Designing a minibinder against a FecR family protein

A leucine on one of the target's β-strands sits at the heart of this site, where side chains from several parts of the binder converge. The target is a FecR family protein from Comamonadaceae, possibly a single domain of it, and the binder has 92 residues. All structures and outcomes here are computed, and none has been confirmed by experiment.

Target sequence: MSDRFLLCALVAALLATPAWADTAPKGERAGTFKQVEGSVTATLGSETRKVRSGDAVFPNDRIQTAADGAAALTLRDGTELVLGPQAQLQVAGFEFEPTTQSGSLLLSLLHGSLRMVSGLIAKLQPEKAQVKTPTLVIGLRGTDFIVEAP

Starting binder: EEEELENGIHITPPPNPEPDDSTTKITFLLGKDEDLKDAKYLYIAVKDKDNKLIDKYKIDFNKDAEDIELYITYDKDKNKFKIKIKEVKEEQ

This is the structural model for those sequences.
Amino acid sequence: MSDRFLLCALVAALLATPAWADTAPKGERAGTFKQVEGSVTATLGSETRKVRSGDAVFPNDRIQTAADGAAALTLRDGTELVLGPQAQLQVAGFEFEPTTQSGSLLLSLLHGSLRMVSGLIAKLQPEKAQVKTPTLVIGLRGTDFIVEAP
Amino acid sequence: EEEELENGIHITPPPNPEPDDSTTKITFLLGKDEDLKDAKYLYIAVKDKDNKLIDKYKIDFNKDAEDIELYITYDKDKNKFKIKIKEVKEEQ
């Protein structure tokens, strides 16, 4: 690892992280919120944030949409997700290495509706992509579908 | 051997299933799905926690269908899934 082991990130942060003391060091993002309507929050650990278009999605984020809410997001492997109103989705696992195109994806839809358009993980390594609901675990070979959990 | 499940989904009971007869609805958008637009059928494979095939369903559908809706309920008393299939045509 010639990347100077995380310590180099602190040196480079001289300019980039005045807010670094207010937040935990961020891991590699899972994706980006592309479109946000109404009230949408993301909770990571004990911290909840109101999200807007352009905000990052992190692994283990629990995303909640209110009755007036909806969100569209894209993960780094190209997976597209759309949450309808009154939905709760956890990005329970996400890993993606762009050079090898290998990774894993685990989504947990606790309530509401989710549209998913498969990205590279589900297309290239379908056994590494799953969507969970309270009543079943879905292993995917498909490409564009909607899951609704009661 | 040959993978008959290339065009479909795999489902598994969750480790802690809900006590009630909850229904998960899955909708495949055949008119928009580049991989499925020429398919004549889908497979649903029911697998246990060790990834062993328990049951398999073949869903034949009309090429005029725009969507396929699956209504999936887990019957915990029988340890089986109940699957209802509905073909939906997009309105013009």

That leucine is target L136. At the start, binder strand 1 pairs through its backbone with target V137 and G139, while binder strand 2 pairs with target D144, I146 and E148. Each variant is built on the incumbent, the best design so far, and compared with it. Mutations are always in the binder.

Variant 1. Provided P14K+S22N+K25E+K32L is present, the binder's hold on the target is predicted to loosen sharply. No reliable bound structure emerges, so only the old contacts can guide us. Binder P14 lay against target T135 and L136, and binder K25 formed a salt bridge with target E148. Putting a charge beside the leucine and turning that bridge into repulsion are both plausible costs. The starting design stays.

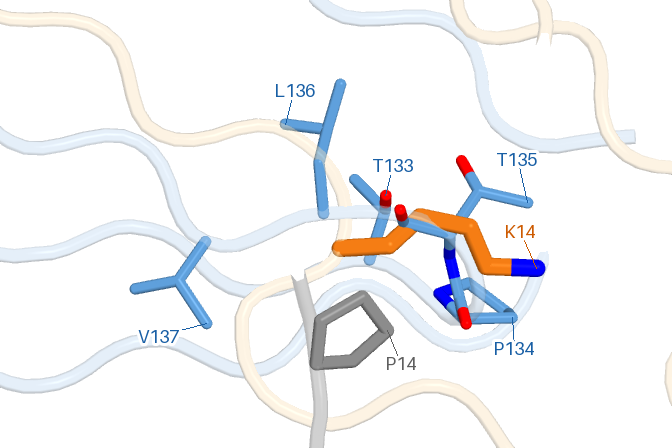
P14K laid onto the earlier pose near target T135 and L136, with the old side chain gray, the new one orange and target residues blue. Here and below, any dashes link polar atoms that lie close in one sampled model; only those that persist from model to model count as bonds in the text.

Variant 2. Put simply, T12I+P14T+L29G is predicted to make this binder stick about as tightly as before. Binder position 12 loses its backbone hydrogen bond to target V137, and T14 only grazes T135 through V137. Glycine at 29 gives up the leucine's contacts with target R115, D144 and I146. These losses do not explain the level result, and nothing is kept.

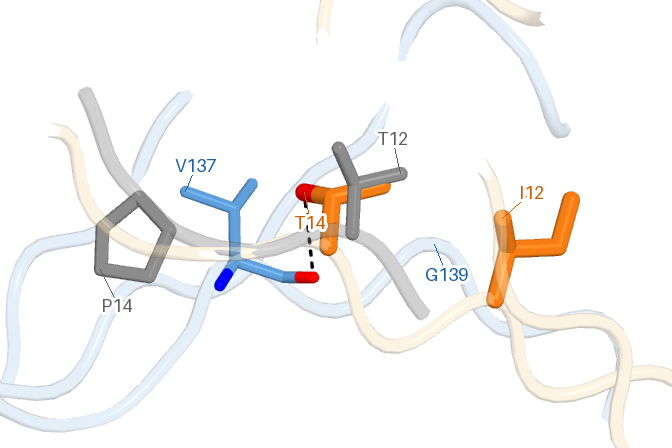
P14T and T12I near target V137 and G139, with the old binder laid onto the new pose.

Variant 3. Judged against the incumbent, N7Y+P14L+F81L confers improved predicted binding. Unlike proline, leucine has a backbone NH to offer, and binder L14 now hydrogen-bonds to the backbone of target T135 while also reaching K132 and P134. Binder Y7 brushes target R141, and L81 keeps the contact with L136. Better strand pairing is a likely reason, though no mutation is isolated. All three are carried forward.

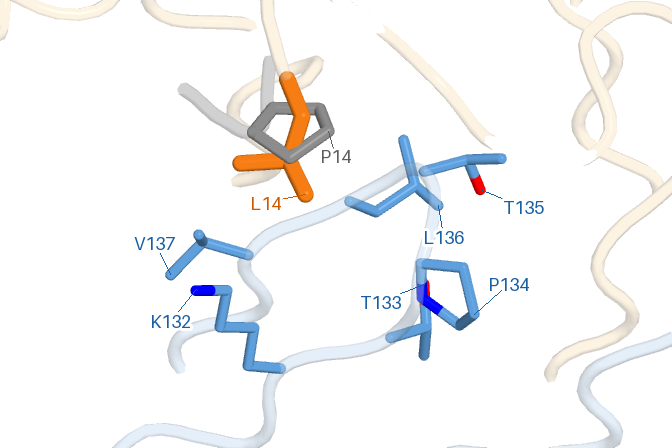
P14L beside target residues K132 through V137.

Variant 4. With H10E+T12F+E18N+T27Y present, the binder's hold is expected to loosen. Binder E10 gains a salt bridge with target R141, F12 rests on V137, and Y27 lies against I146 and hydrogen-bonds to E148. N18 remains marginal near target P134. The contacts look richer and do not account for the decline, so the incumbent stands.

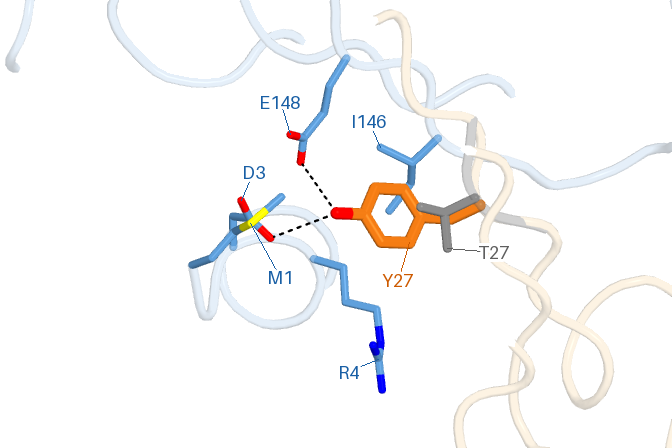
T27Y near target I146 and E148, with the old binder laid onto the new pose.

Variant 5. In short, P13L is predicted to make the binder stick more tightly. The proline only skimmed target T135 and L136, whereas the leucine settles against I138. Strand 1 also slides by two residues, a change of register: binder T12 replaces H10 as the backbone partner of target G139, and L14 now pairs with V137. This lone mutation earns the credit, probably by giving I138 a hydrophobic partner and removing a proline from the strand. It is carried forward.

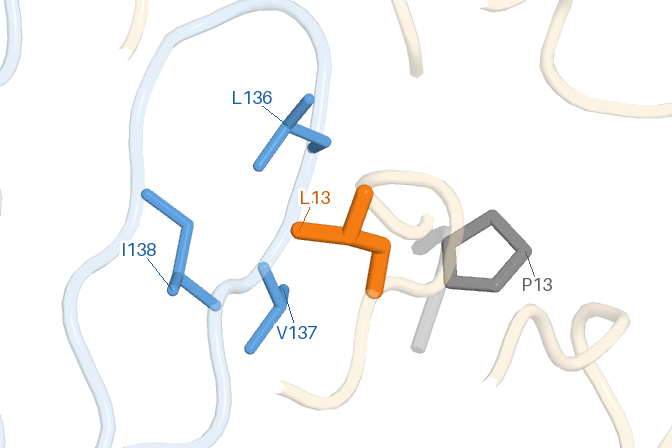
P13L near target L136, V137 and I138, with the old binder laid onto the new pose.

Variant 6. Set against the incumbent, H10F+L29P+E87K brings essentially no change in predicted binding. Binder F10 leans on target R141 and bonds to its backbone. P29 touches target D144 but loses the leucine's backbone bond to it, along with contacts to R115 and I146. Position 87 stays clear of the target. Gain and loss may cancel, and none of these is kept here.

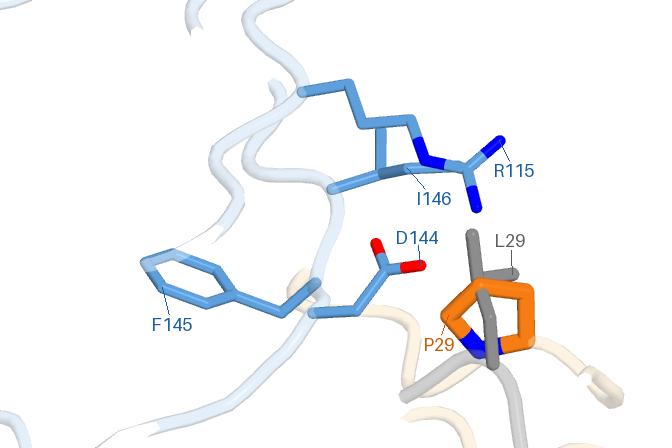
L29P near target R115, D144, F145 and I146.

Variant 7. Given L14F+P15Y+Y74H, the modelled hold on the target weakens greatly. Binder F14 preserves the leucine's contacts with target V137, Y15 drifts out of contact, and H74 remains at the fringe of T135. The clearer damage is nearby: binder N16 and D20 lose hydrogen bonds to target T135, and T24 leaves L136. The larger rings may unsettle the loop after strand 1. The incumbent remains.

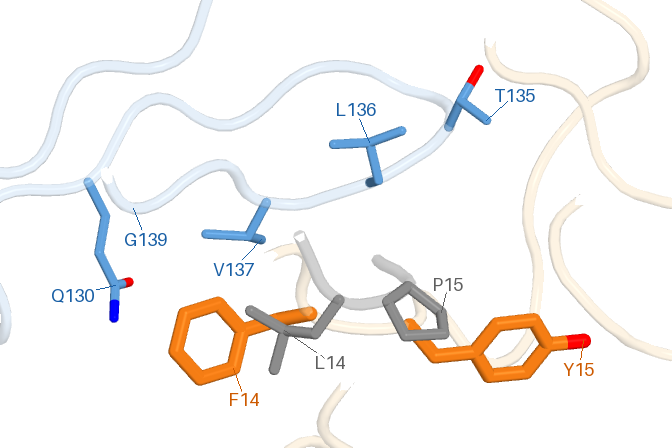
L14F and P15Y near target T135, L136 and V137.

Variant 8. Put simply, A65V should leave the binder sticking about as before, according to the prediction. Neither side chain makes steady contact from this loop. Elsewhere, binder L29 loses its backbone bond to target D144 and its contact with R115, suggesting again that these are dispensable. The valine is not kept.

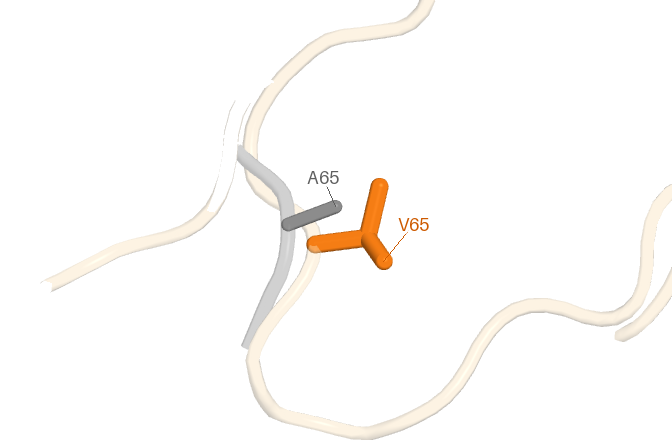
A65V, with no target residue close enough to be drawn.

Variant 9. Judged against the incumbent, D20P+L29P+K32E+I72V confers stronger predicted binding. Binder K32 hovered near the like-charged target R115, and E32 now forms a salt bridge with it. P20 stays against target P134 despite losing the aspartate's hydrogen bonds, P29 touches D144, and V72 still meets L136. Binder N16 adds a bond to the backbone of P134. The charge reversal is an appealing explanation, but it is not tested alone. All four are carried forward.

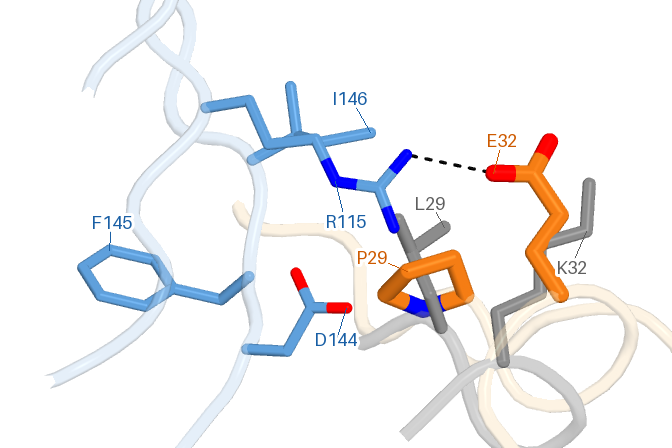
L29P and K32E near target R115, D144, F145 and I146.

Variant 10. Provided I9F+K25E+E32K+L36A is present, the hold is predicted to slacken severely. Both salt bridges disappear: binder E25 now faces the negative target E148, and K32 no longer engages R115. A36 loses the leucine's contact with target D144, while F9 extends from T143 to G142. As in variant 1, K25E accompanies a steep decline, which points to charge matching without proving it. Nothing is kept.

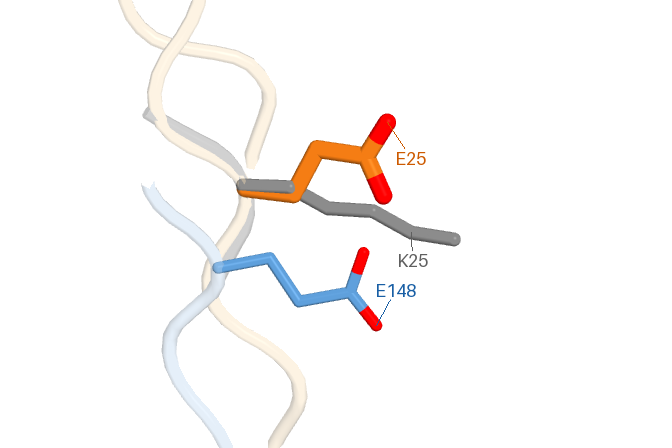
K25E beside target E148.

Variant 11. Plainly put, L14A+P19R+T24R+Y74A is expected to make the binder stick far less tightly. Binder T24 hydrogen-bonded to target T133; the much longer arginine loses that bond and lies across T135, L136 and A149. R19 bonds to the backbone of target P134, while binder P20 loses touch with it. A14 keeps its backbone pairing and A74 stays peripheral. A disturbed fit around this target loop may be responsible, and the incumbent stands.

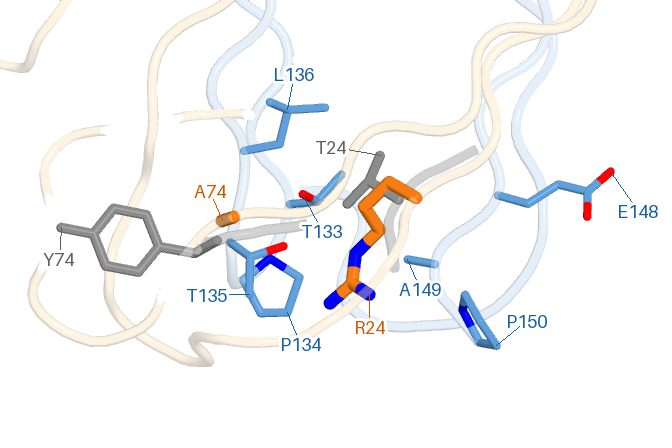
T24R and Y74A near target T133 through L136 and E148 through P150.

Variant 12. Compared with the incumbent, N16D+P19D+D33E confers greatly diminished predicted binding. Binder N16 hydrogen-bonded to the backbone of target T133 and P134. Aspartate lacks the amide NH₂ that can donate such bonds, and it forms a salt bridge with target K132 instead. D19 trades contact with T135 for a backbone bond to P134, and E33 remains near the like-charged D144. The new bridge seems not to compensate, and nothing is kept.

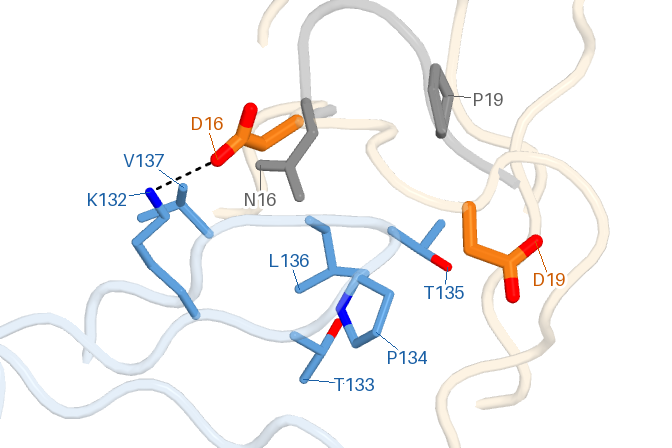
N16D and P19D beside target K132 through V137.

Variant 13. With N16M+I26W+T27W in place, the predicted hold loosens drastically. The complex cannot be modelled with any certainty. Methionine cannot reproduce the asparagine's hydrogen bonds to the target loop. Binder I26 fitted against target I138 and F145, where tryptophan may be too large, and T27 paired with I146. Any of these changes could contribute, and the incumbent stays.

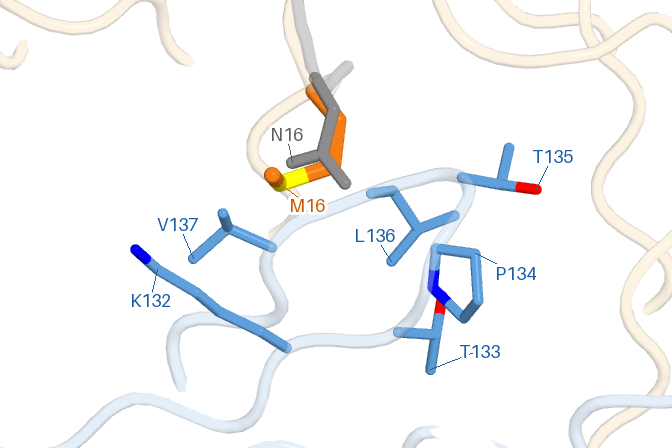
N16M laid onto the earlier pose, near target K132 through V137.

Variant 14. Put simply, I9L+L13W+L14Y makes the binder stick much less tightly in the prediction. Binder W13 abandons target I138, Y14 touches V137 without the backbone bond, and L9 moves from T143 to L140. Strand 1 slips back to its original register, with binder H10 opposite target G139 and T12 opposite V137. The bulky rings may not fit the newer alignment. None is kept.

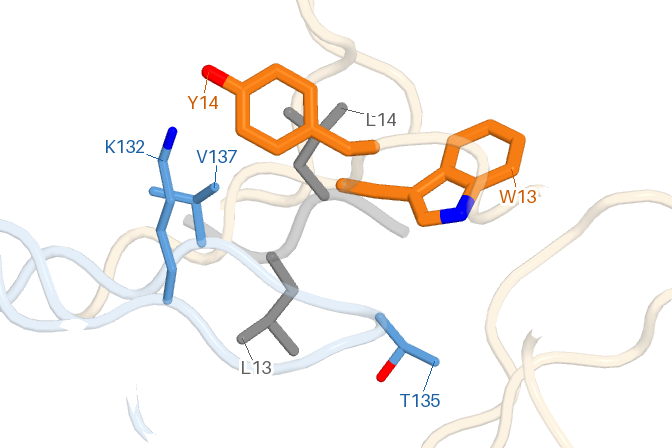
L14Y and L13W near target K132, T135 and V137, with the old binder laid onto the new pose.

Variant 15. Judged against the incumbent, N79D makes no real difference to computed binding. This position in binder strand 6 has no steady target contact as either residue, so the added charge presumably has little to act on. Binder I9 loses contact with target T143 at no evident cost. The mutation is not kept.

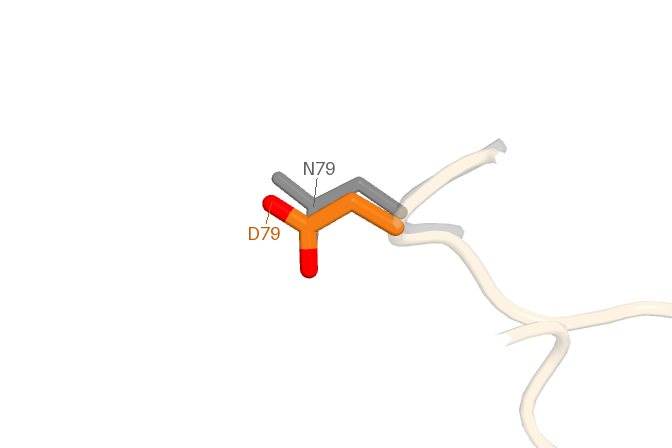
N79D, with no target residue near enough to be drawn.

Variant 16. Provided L13Y is present, the binder's hold is predicted to loosen greatly. The tyrosine leaves target I138 and only grazes T135 and L136. Binder H10 again pairs with target G139, so the register has reverted, this time through one mutation. Proline, tryptophan and tyrosine all miss I138, suggesting that leucine's size and shape hold the strand in its better alignment. The leucine stays.

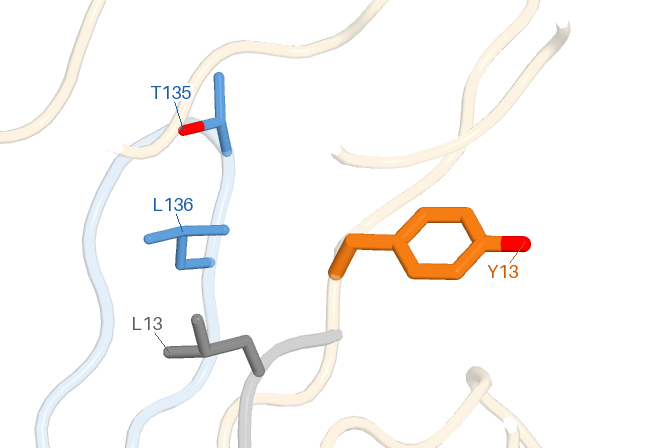
L13Y near target T135 and L136, with the old binder laid onto the new pose.

The best design overall is variant 9, which carries N7Y+P13L+P14L+D20P+L29P+K32E+I72V+F81L relative to the start. Its interface is modelled with confidence, and its predicted binding is far better than the starting binder's.

Final binder: EEEELEYGIHITLLPNPEPPDSTTKITFPLGEDEDLKDAKYLYIAVKDKDNKLIDKYKIDFNKDAEDIELYVTYDKDKNKLKIKIKEVKEEQ

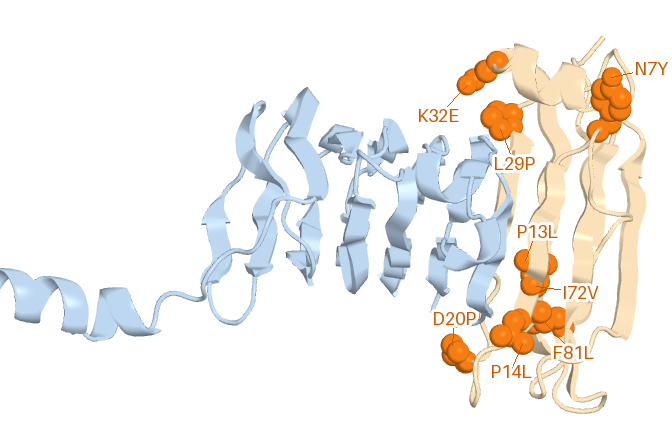
The whole final complex, with the target pale blue, the binder pale orange and side chains that differ from the start as orange spheres.

The predictions favor a binder that pairs with both target strands: binder H10, T12 and L14 with target R141, G139 and V137, and binder K25 and T27 with target E148 and I146. The firmest side-chain preference is leucine at binder 13, against target I138. The best design also covers target I138 and F145 with binder I26 and F28, and target L136 with V72.

On evidence from combined mutations, the predictions also favor small polar residues at the target's T133–T135 loop, namely binder N16 and T24, and complementary charges, positive at binder 25 for target E148 and negative at binder 32 for target R115. Binder position 29 is tolerant, and single changes at 65 and 79 offer little. They argue against proline or a large aromatic at 13 and, less certainly, against bulky rings at 14, 26 and 27, an acid facing E148, or anything that gives up N16's hydrogen bonds to the target backbone.